# Editing a minibinder against a cyanobacterial glyoxalase-family protein

The target was a glyoxalase/bleomycin resistance protein/dioxygenase from Cyanophyceae. Its binding site combined several strands with neighbouring loops, including a long, proline-rich stretch.

Target sequence: MTIPSTLAPGNLRRVHHIALNVKDMQASRHFYCHILGLHELTGDEIPSTLIDLVAQGKVANFVTPDGTVLDLFWEPELTPPDPDPERSFTRAYHLAFDIDPQLFDRAVEVLKDNQIAIAHGPVSRPTGRGVYCYDPDGFMVEIRCDPV

Starting minibinder, 93 residues: MSELFRRIEETLRAIAKEYGAELEVNEASTSPGTVIILRERHDPDTGKPYAEIDVFLPDDDIYTLRIPLDPNVDADAVLARLDKGLREVLERR

Co-folded model of the target and the binder:
């Protein structure tokens, strides 16, 4: 009987990237870049293995200031989970972006100004504030800040 | 607004009252507690209506259910399943 090996704590340093499927790349670019302000990778910033796919409009890459990458993959036949009369509740996945507390109210205003439906919030808890919305494909996105 | 949607709302309102949760219909909530949000949505490809039910729990857990607003569904069975499923979510705390 062998003892299973493990990576040591700290060997995995951070989330390098997250990939999402999107039906309409232009709508998603508008949401993540032009509304939420993520930086889109261009030119030499694009991973060399993705250059052709980016040029074809099949991939777009966005980054937060800490270097975490959001990859959008074009899936033209993507649909939201189908409504199903035979189903019960399932846990929803979401992505939360961190923002300075002093910018939180500005973020809520920007969502409203751009006609982004707020799913929930703004809410305040001892752990901070949060607001939830949907991206163009119905993926839940949260913007949250630490308490002041 | 369909008859099934109204019956969904009535079911959610009764359960929300029983468990001390807030119900919002086609509006967002600012409550940090347990919130049930019911919205009428339309499929972007087919235009078909459905009810979207999101349950936000105080610990950032989120549950969702989508029910077609189709006159051919067995409404009684759908509502019974909704009732059971929602109670299971609310009792996980």
């Amino acid at each position: 009987m062998t003892i299973p090996s493990t990576l040591a704590p700290g060997n995995l340093r951070r989330v390098h990237h997250i990939a999402l499927n999107v039906k309409d790349m232009q709508a998603s670019r508008h949401f993540y870049c032009h509304i939420l302000g993520l930086h889109e990778l261009t030119g030499d910033e694009i991973p060399s293995t993705l250059i052709d796919l980016v040029a074809q409009g099949k991939v777009a890459n966005f980054v937060t200031p800490d270097g975490t990458v959001l990859d959008l993959f074009w899936e033209p036949e993507l649909t939201p989970p189908d409504p199903d009369p035979e189903r019960s509740f399932t846990r929803a996945y979401h992505l939360a972006f961190d923002i300075d507390p002093q910018l939180f109210d500005r973020a809520v205003e920007v969502l409203k100004d751009n006609q982004i439906a707020i799913a929930h919030g703004p809410v305040s808890r001892p752990t901070g504030r949060g607001v939830y919305c949907y991206d163009p494909d119905g993926f839940m996105v949260e913007i949250r800040c630490d308490p002041v | 607004m369909s008859e099934l949607f109204r019956r969904i709302e009535e079911t959610l309102r009764a359960i929300a009252k029983e468990y001390g949760a807030e119900l919002e219909v086609n509006e967002a909530s600012t409550s940090p507690g347990t919130v049930i949000i019911l919205r009428e949505r339309h499929d972007p490809d087919t235009g078909k209506p459905y009810a979207e039910i999101d349950v936000f729990l105080p610990d950032d857990d989120i549950y969702t259910l989508r029910i077609p607003l189709d006159p051919n569904v067995d409404a009684d069975a759908v509502l019974a399943r909704l009732d059971k499923g929602l109670r299971e979510v609310l009792e996980r705390r």

All structures and outcomes here were computed, and none was measured.

At the start, the binder's fourth strand paired with the backbone of target Thr90 and Ala92, while its third and fourth strands and second helix gathered around target Phe89. A binder loop also hydrogen-bonded to target His120 and Gly121.

## 1. p.Arg41Met

With p.Arg41Met, predicted affinity was about that of the starting design. On the binder's second strand, arginine had only grazed target Tyr134, and methionine found no lasting contact. Binder Glu52 gained a hydrogen bond to that tyrosine without evident benefit, and the edit was set aside.

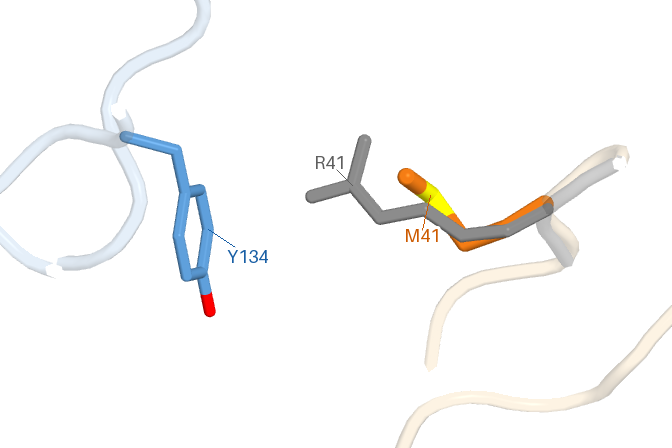
The p.Arg41Met edit, with the old side chain in gray, the new one in orange and target Tyr134 in blue. Dashes in these pictures mark polar contacts in a single prediction; some don't hold up in repeat predictions, and the text doesn't count them.

## 2. p.Lys17Arg + p.Arg39Trp + p.Thr64Gln + p.Arg92Ser

Together, these edits were predicted to boost binding, giving the best design so far. Binder Gln64 kept threonine's backbone pairing with target Thr90, and its longer side chain reached target Ala92 and hydrogen-bonded to target Tyr134, as binder Glu52 now did too. Binder Ser92 removed a positive charge near target Arg91, plausibly easing repulsion.

Binder Trp39 gave up arginine's hydrogen bonds to the backbone of target Ile118 and Ala119, and binder position 17 had no steady contact in either form. All four edits were carried forward, though none could be credited individually.

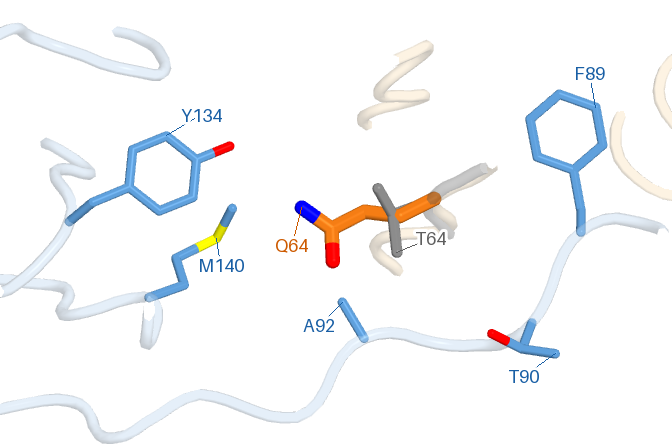
The p.Thr64Gln edit near target Thr90, Ala92 and Tyr134.

## 3. p.Asp45Tyr + p.Asp54Asn + p.Leu65Lys + p.Arg66Lys

This design was expected to be a stronger binder than design 2 and replaced it. In a binder loop, Tyr45 traded a salt bridge with target Lys23 for a hydrogen bond to its backbone, and lay against target Lys23, Leu78 and Pro80. On the fourth strand, binder Lys65 still touched target Phe89 and added hydrogen bonds to the backbone of target Pro85 and Arg87. Lysine suits such a spot because its hydrocarbon stem ends in a hydrogen-bond donor.

Binder Asn54 kept the bond to target Tyr134 while shedding a charge. Binder Lys66 stayed against target Pro83 but lost the backbone pairing with target Asp84. The gain belonged to the set as a whole.

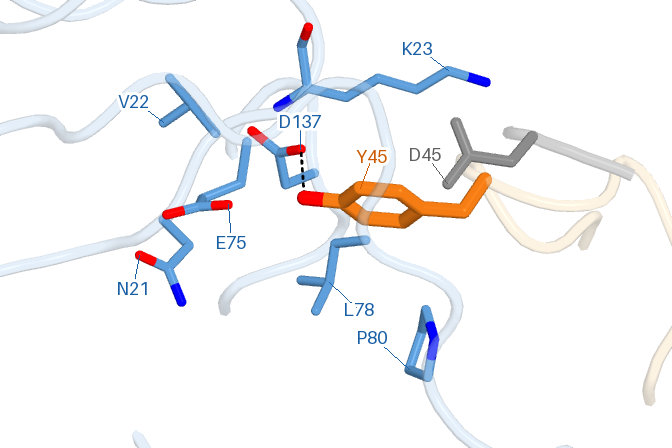
The p.Asp45Tyr edit near target Lys23, Leu78 and Pro80, with the old binder laid onto the new pose.

## 4. p.Lys48Thr + p.Leu57Val + p.Gln64Met + p.Lys65Arg

Predicted affinity was far lower than for design 3. On the third strand, binder Thr48 lost a salt bridge with target Asp82, and binder Val57 lost a backbone hydrogen bond to target Arg125. Binder Met64 and Arg65 largely preserved their predecessors' contacts, but binder Tyr45 lost its bond to target Lys23. The missing polar contacts may have added up, and the edits were dropped.

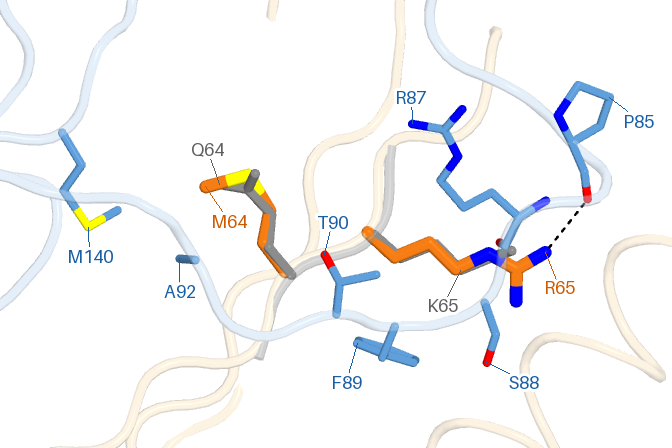
The p.Lys65Arg and p.Gln64Met edits beside target Pro85, Arg87, Phe89, Thr90 and Ala92.

## 5. p.Ser31Asp

The p.Ser31Asp edit left predicted binding essentially unchanged, so design 3 stayed. This binder loop position bonded to target His120 through its backbone both before and after, which probably explains why the side chain mattered little.

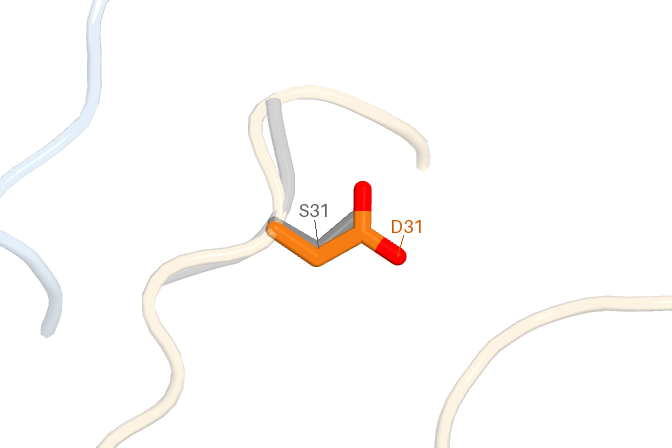
The p.Ser31Asp edit, with no target residue close enough to be drawn.

## 6. p.Arg41Leu + p.Pro44Lys + p.Arg81Val + p.Gly85Ala

This combination was predicted to diminish binding relative to design 3 and was discarded. Binder Leu41 lost arginine's contact with target Tyr134. Binder Pro44 had rested on target Asp137 and made a backbone hydrogen bond to target Lys23, whereas lysine merely brushed target Pro136. In the second helix, binder Val81 stayed against target Glu86 and binder Ala85 settled onto target Phe89, apparently too little to offset the losses around the loop.

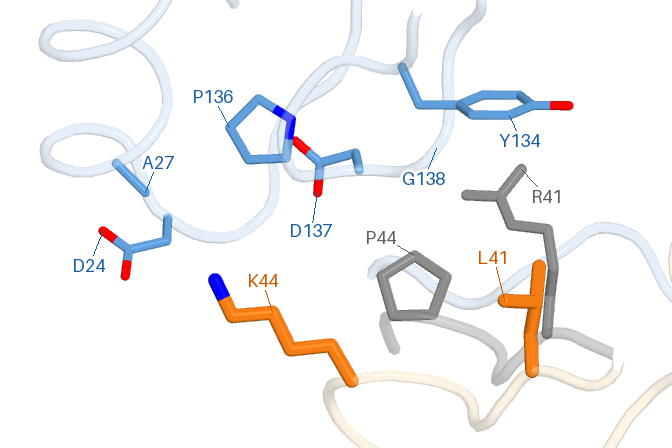
The p.Pro44Lys and p.Arg41Leu edits near target Tyr134, Pro136 and Asp137.

## 7. p.Ile62Trp

With p.Ile62Trp alone, the design was expected to be a much weaker binder than design 3, and isoleucine was retained. Tryptophan kept this fourth-strand position's contacts with target Ala92 and Tyr132 and added target His94 and Met140. However, binder Gln64 left target Ala92, binder Asp60 approached the like charge of target Glu142, and binder Tyr45 lost its bond to target Lys23. The bulky ring may have shifted the fit, a reminder that extra local contact can be costly elsewhere.

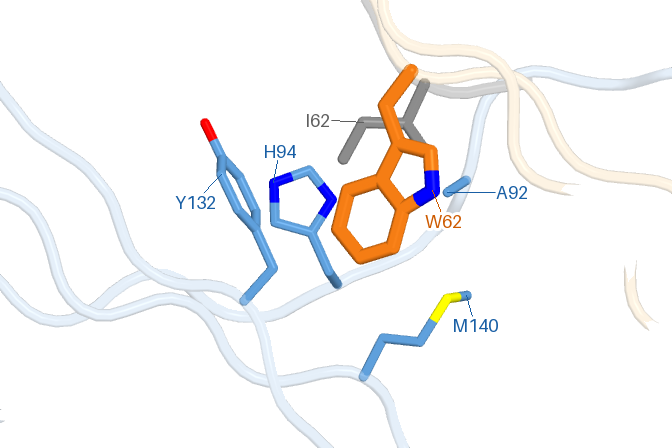
The p.Ile62Trp edit among target Ala92, His94, Tyr132 and Met140.

## 8. p.Ser92Lys

Predicted affinity with p.Ser92Lys was about level with design 3, and the edit was not kept. Neither residue at this second-helix position steadily touched the target. Binder Arg93 no longer sat near the like charge of target Arg91, but no clear benefit followed.

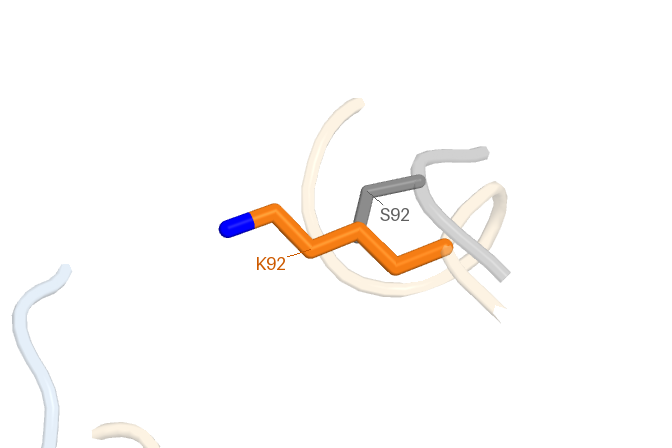
The p.Ser92Lys edit, with no target residue near enough to appear.

## 9. p.Val55Ile

The p.Val55Ile edit made little difference to predicted binding, leaving design 3 in place. Both side chains reached from the binder's third strand to target Phe89, so the extra carbon seemed to be tolerated without adding anything.

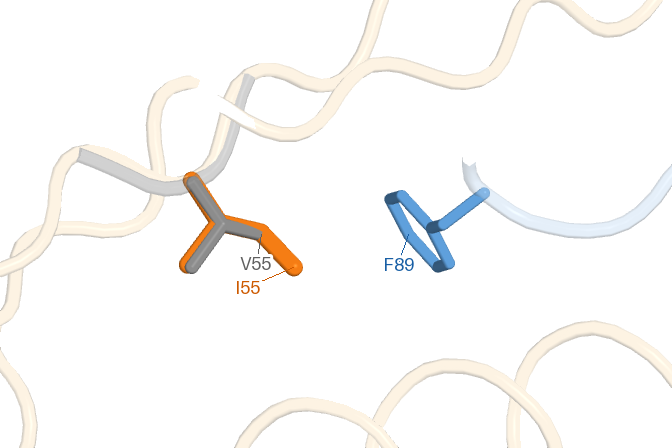
The p.Val55Ile edit beside target Phe89.

## 10. p.Lys65Ser

Against design 3, p.Lys65Ser was predicted to diminish binding sharply, and it was rejected. Serine still touched target Phe89 and bonded to the backbone of target Ser88, but lysine's bonds to target Pro85 and Arg87 vanished. Binder Lys48 also lost its salt bridge with target Asp82, and binder Tyr50 left target Pro83. Lysine's reach probably helped anchor this target loop.

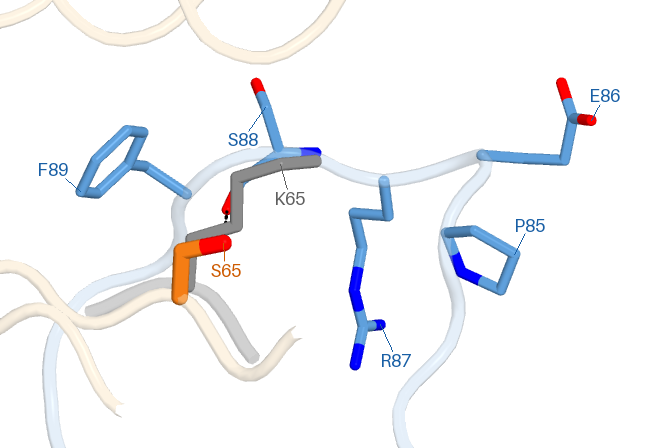
The p.Lys65Ser edit along the target loop from Pro85 to Phe89.

## 11. p.Glu52Asp + p.Leu57Phe + p.Tyr63Lys + p.Glu91Arg

These edits gave lower predicted affinity than design 3 and were not carried forward. Binder Tyr63 had lain along target Phe89, Thr90 and Arg91, hydrogen-bonding to the arginine. Lysine kept only the phenylalanine contact and put a positive charge beside that arginine, a plausible but unisolated cause.

Binder Asp52 still bonded to target Tyr134 but no longer nestled against it. Binder Phe57 preserved the backbone bond to target Arg125, and binder position 91 remained without a steady partner.

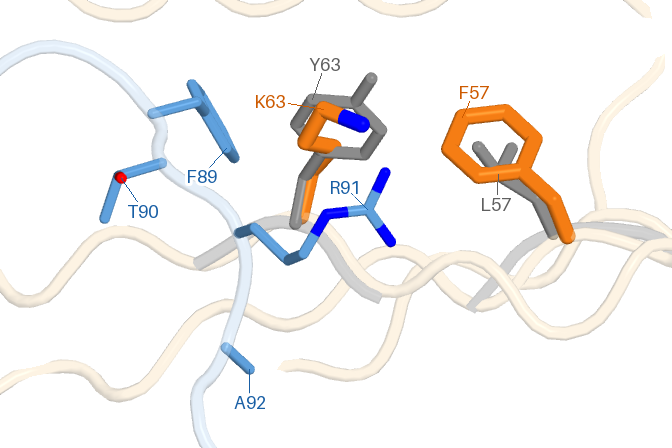
The p.Tyr63Lys and p.Leu57Phe edits, shown with target Phe89, Thr90, Arg91 and Ala92.

## 12. p.Asn54Glu

The p.Asn54Glu design was expected to be a weaker binder than design 3, so asparagine stayed. Glutamate still hydrogen-bonded to target Tyr134, but its third-strand neighbour, binder Glu52, lost its hold on that residue. A longer, negatively charged side chain may have crowded or repelled this neighbour.

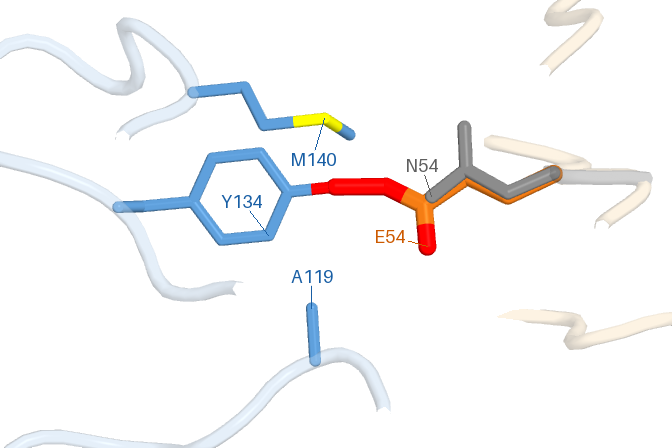
The p.Asn54Glu edit near target Ala119, Tyr134 and Met140.

## 13. p.Trp39Arg

The p.Trp39Arg edit was predicted to boost binding over design 3, making this the best design so far. Tryptophan had only skimmed target Ile118 and Ala119, whereas the restored arginine donated a hydrogen bond from the second strand to the backbone of target Ile118. Binder Asp60 also gained a bond to target Tyr132. Design 2 may therefore have improved despite its tryptophan, which shows the value of testing grouped edits separately.

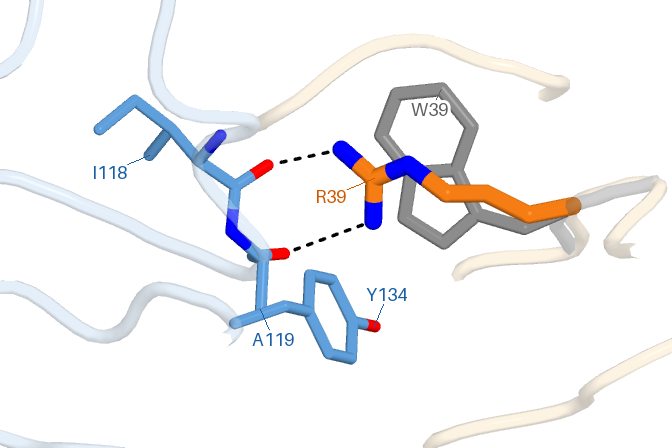
The p.Trp39Arg edit near target Ile118, Ala119 and Tyr134.

## 14. p.Arg39His + p.Asp61Leu + p.Tyr63Asn + p.Gln64Met

Predicted affinity was much lower than for design 13, which was retained. Binder His39 touched target Ala119 but lacked the bond to target Ile118, and binder Leu61 replaced a salt bridge to target Arg91 with simple packing. Binder Asn63 still bonded to that arginine but covered less surface than tyrosine, while binder Met64 kept glutamine's contacts. A looser grip around target Arg91 may have contributed.

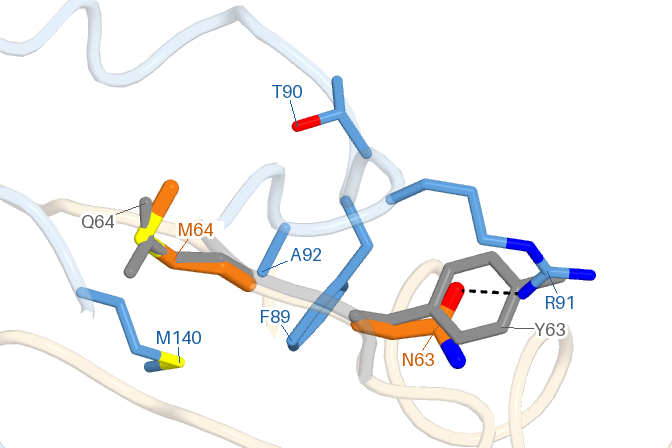
The p.Tyr63Asn and p.Gln64Met edits beside target Phe89, Thr90, Arg91 and Ala92.

## 15. p.Arg41Met

Applied to design 13, p.Arg41Met gave higher predicted affinity and was kept. Methionine lay against target Tyr134, as arginine had, and binder Tyr45 gained contact with target Val22. The same edit had been neutral in design 1, where methionine found no steady partner. The intervening edits may have positioned this flexible, nonpolar side chain to suit the aromatic ring, though the contacts explain the gain only partly.

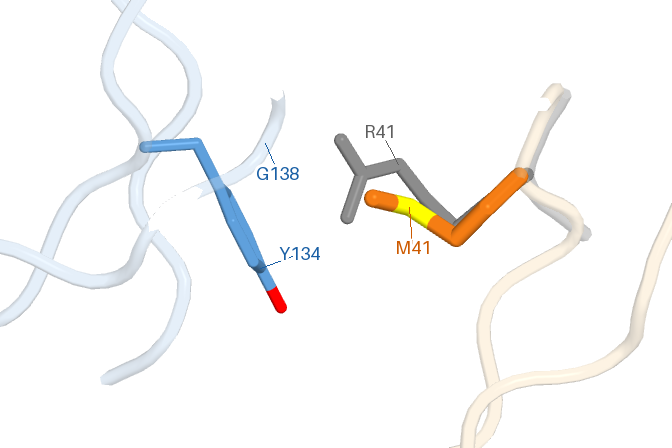
The p.Arg41Met edit near target Tyr134 and Gly138.

## The best design overall

Design 15 was the best overall, with far higher predicted affinity than the start. It carried p.Lys17Arg + p.Arg41Met + p.Asp45Tyr + p.Asp54Asn + p.Thr64Gln + p.Leu65Lys + p.Arg66Lys + p.Arg92Ser.

Final sequence: MSELFRRIEETLRAIAREYGAELEVNEASTSPGTVIILREMHDPYTGKPYAEINVFLPDDDIYQKKIPLDPNVDADAVLARLDKGLREVLESR

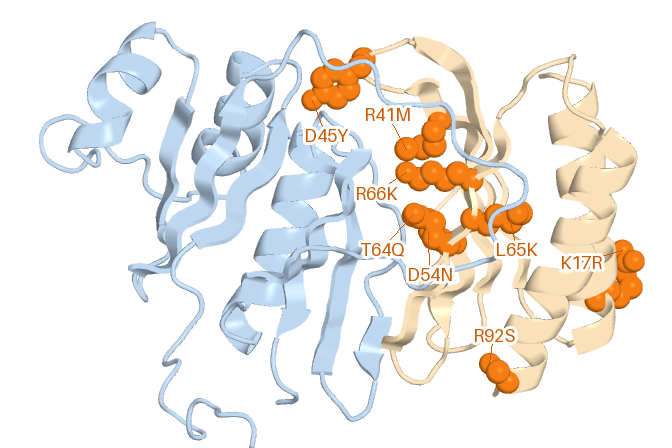
The whole final complex, with the target in pale blue, the binder in pale orange and side chains that differ from the start as orange spheres.

## What this target wants from a binder

The predictions favored backbone pairing of binder positions 62 and 64 with target Ala92 and Thr90, alongside nonpolar binder residues 53, 55, 82, 86 and 89 around target Phe89. Single edits gave the clearest side-chain preferences in the binder: isoleucine over a bulky ring at 62, long donors able to reach target backbone at Lys65 and Arg39, a short amide at 54 and, in the later setting, methionine at 41. Support for binder Tyr45, Tyr63, Gln64 and the salt bridges from binder Lys48 and Asp61 was less direct, since these positions changed only in groups.

The predictions disfavored enlarging binder position 62 to tryptophan, shortening 65 to serine, and placing glutamate at 54 or tryptophan at 39. More tentatively, they favored meeting target Arg91 with an acidic side chain and a tyrosine while avoiding added positive charge beside it.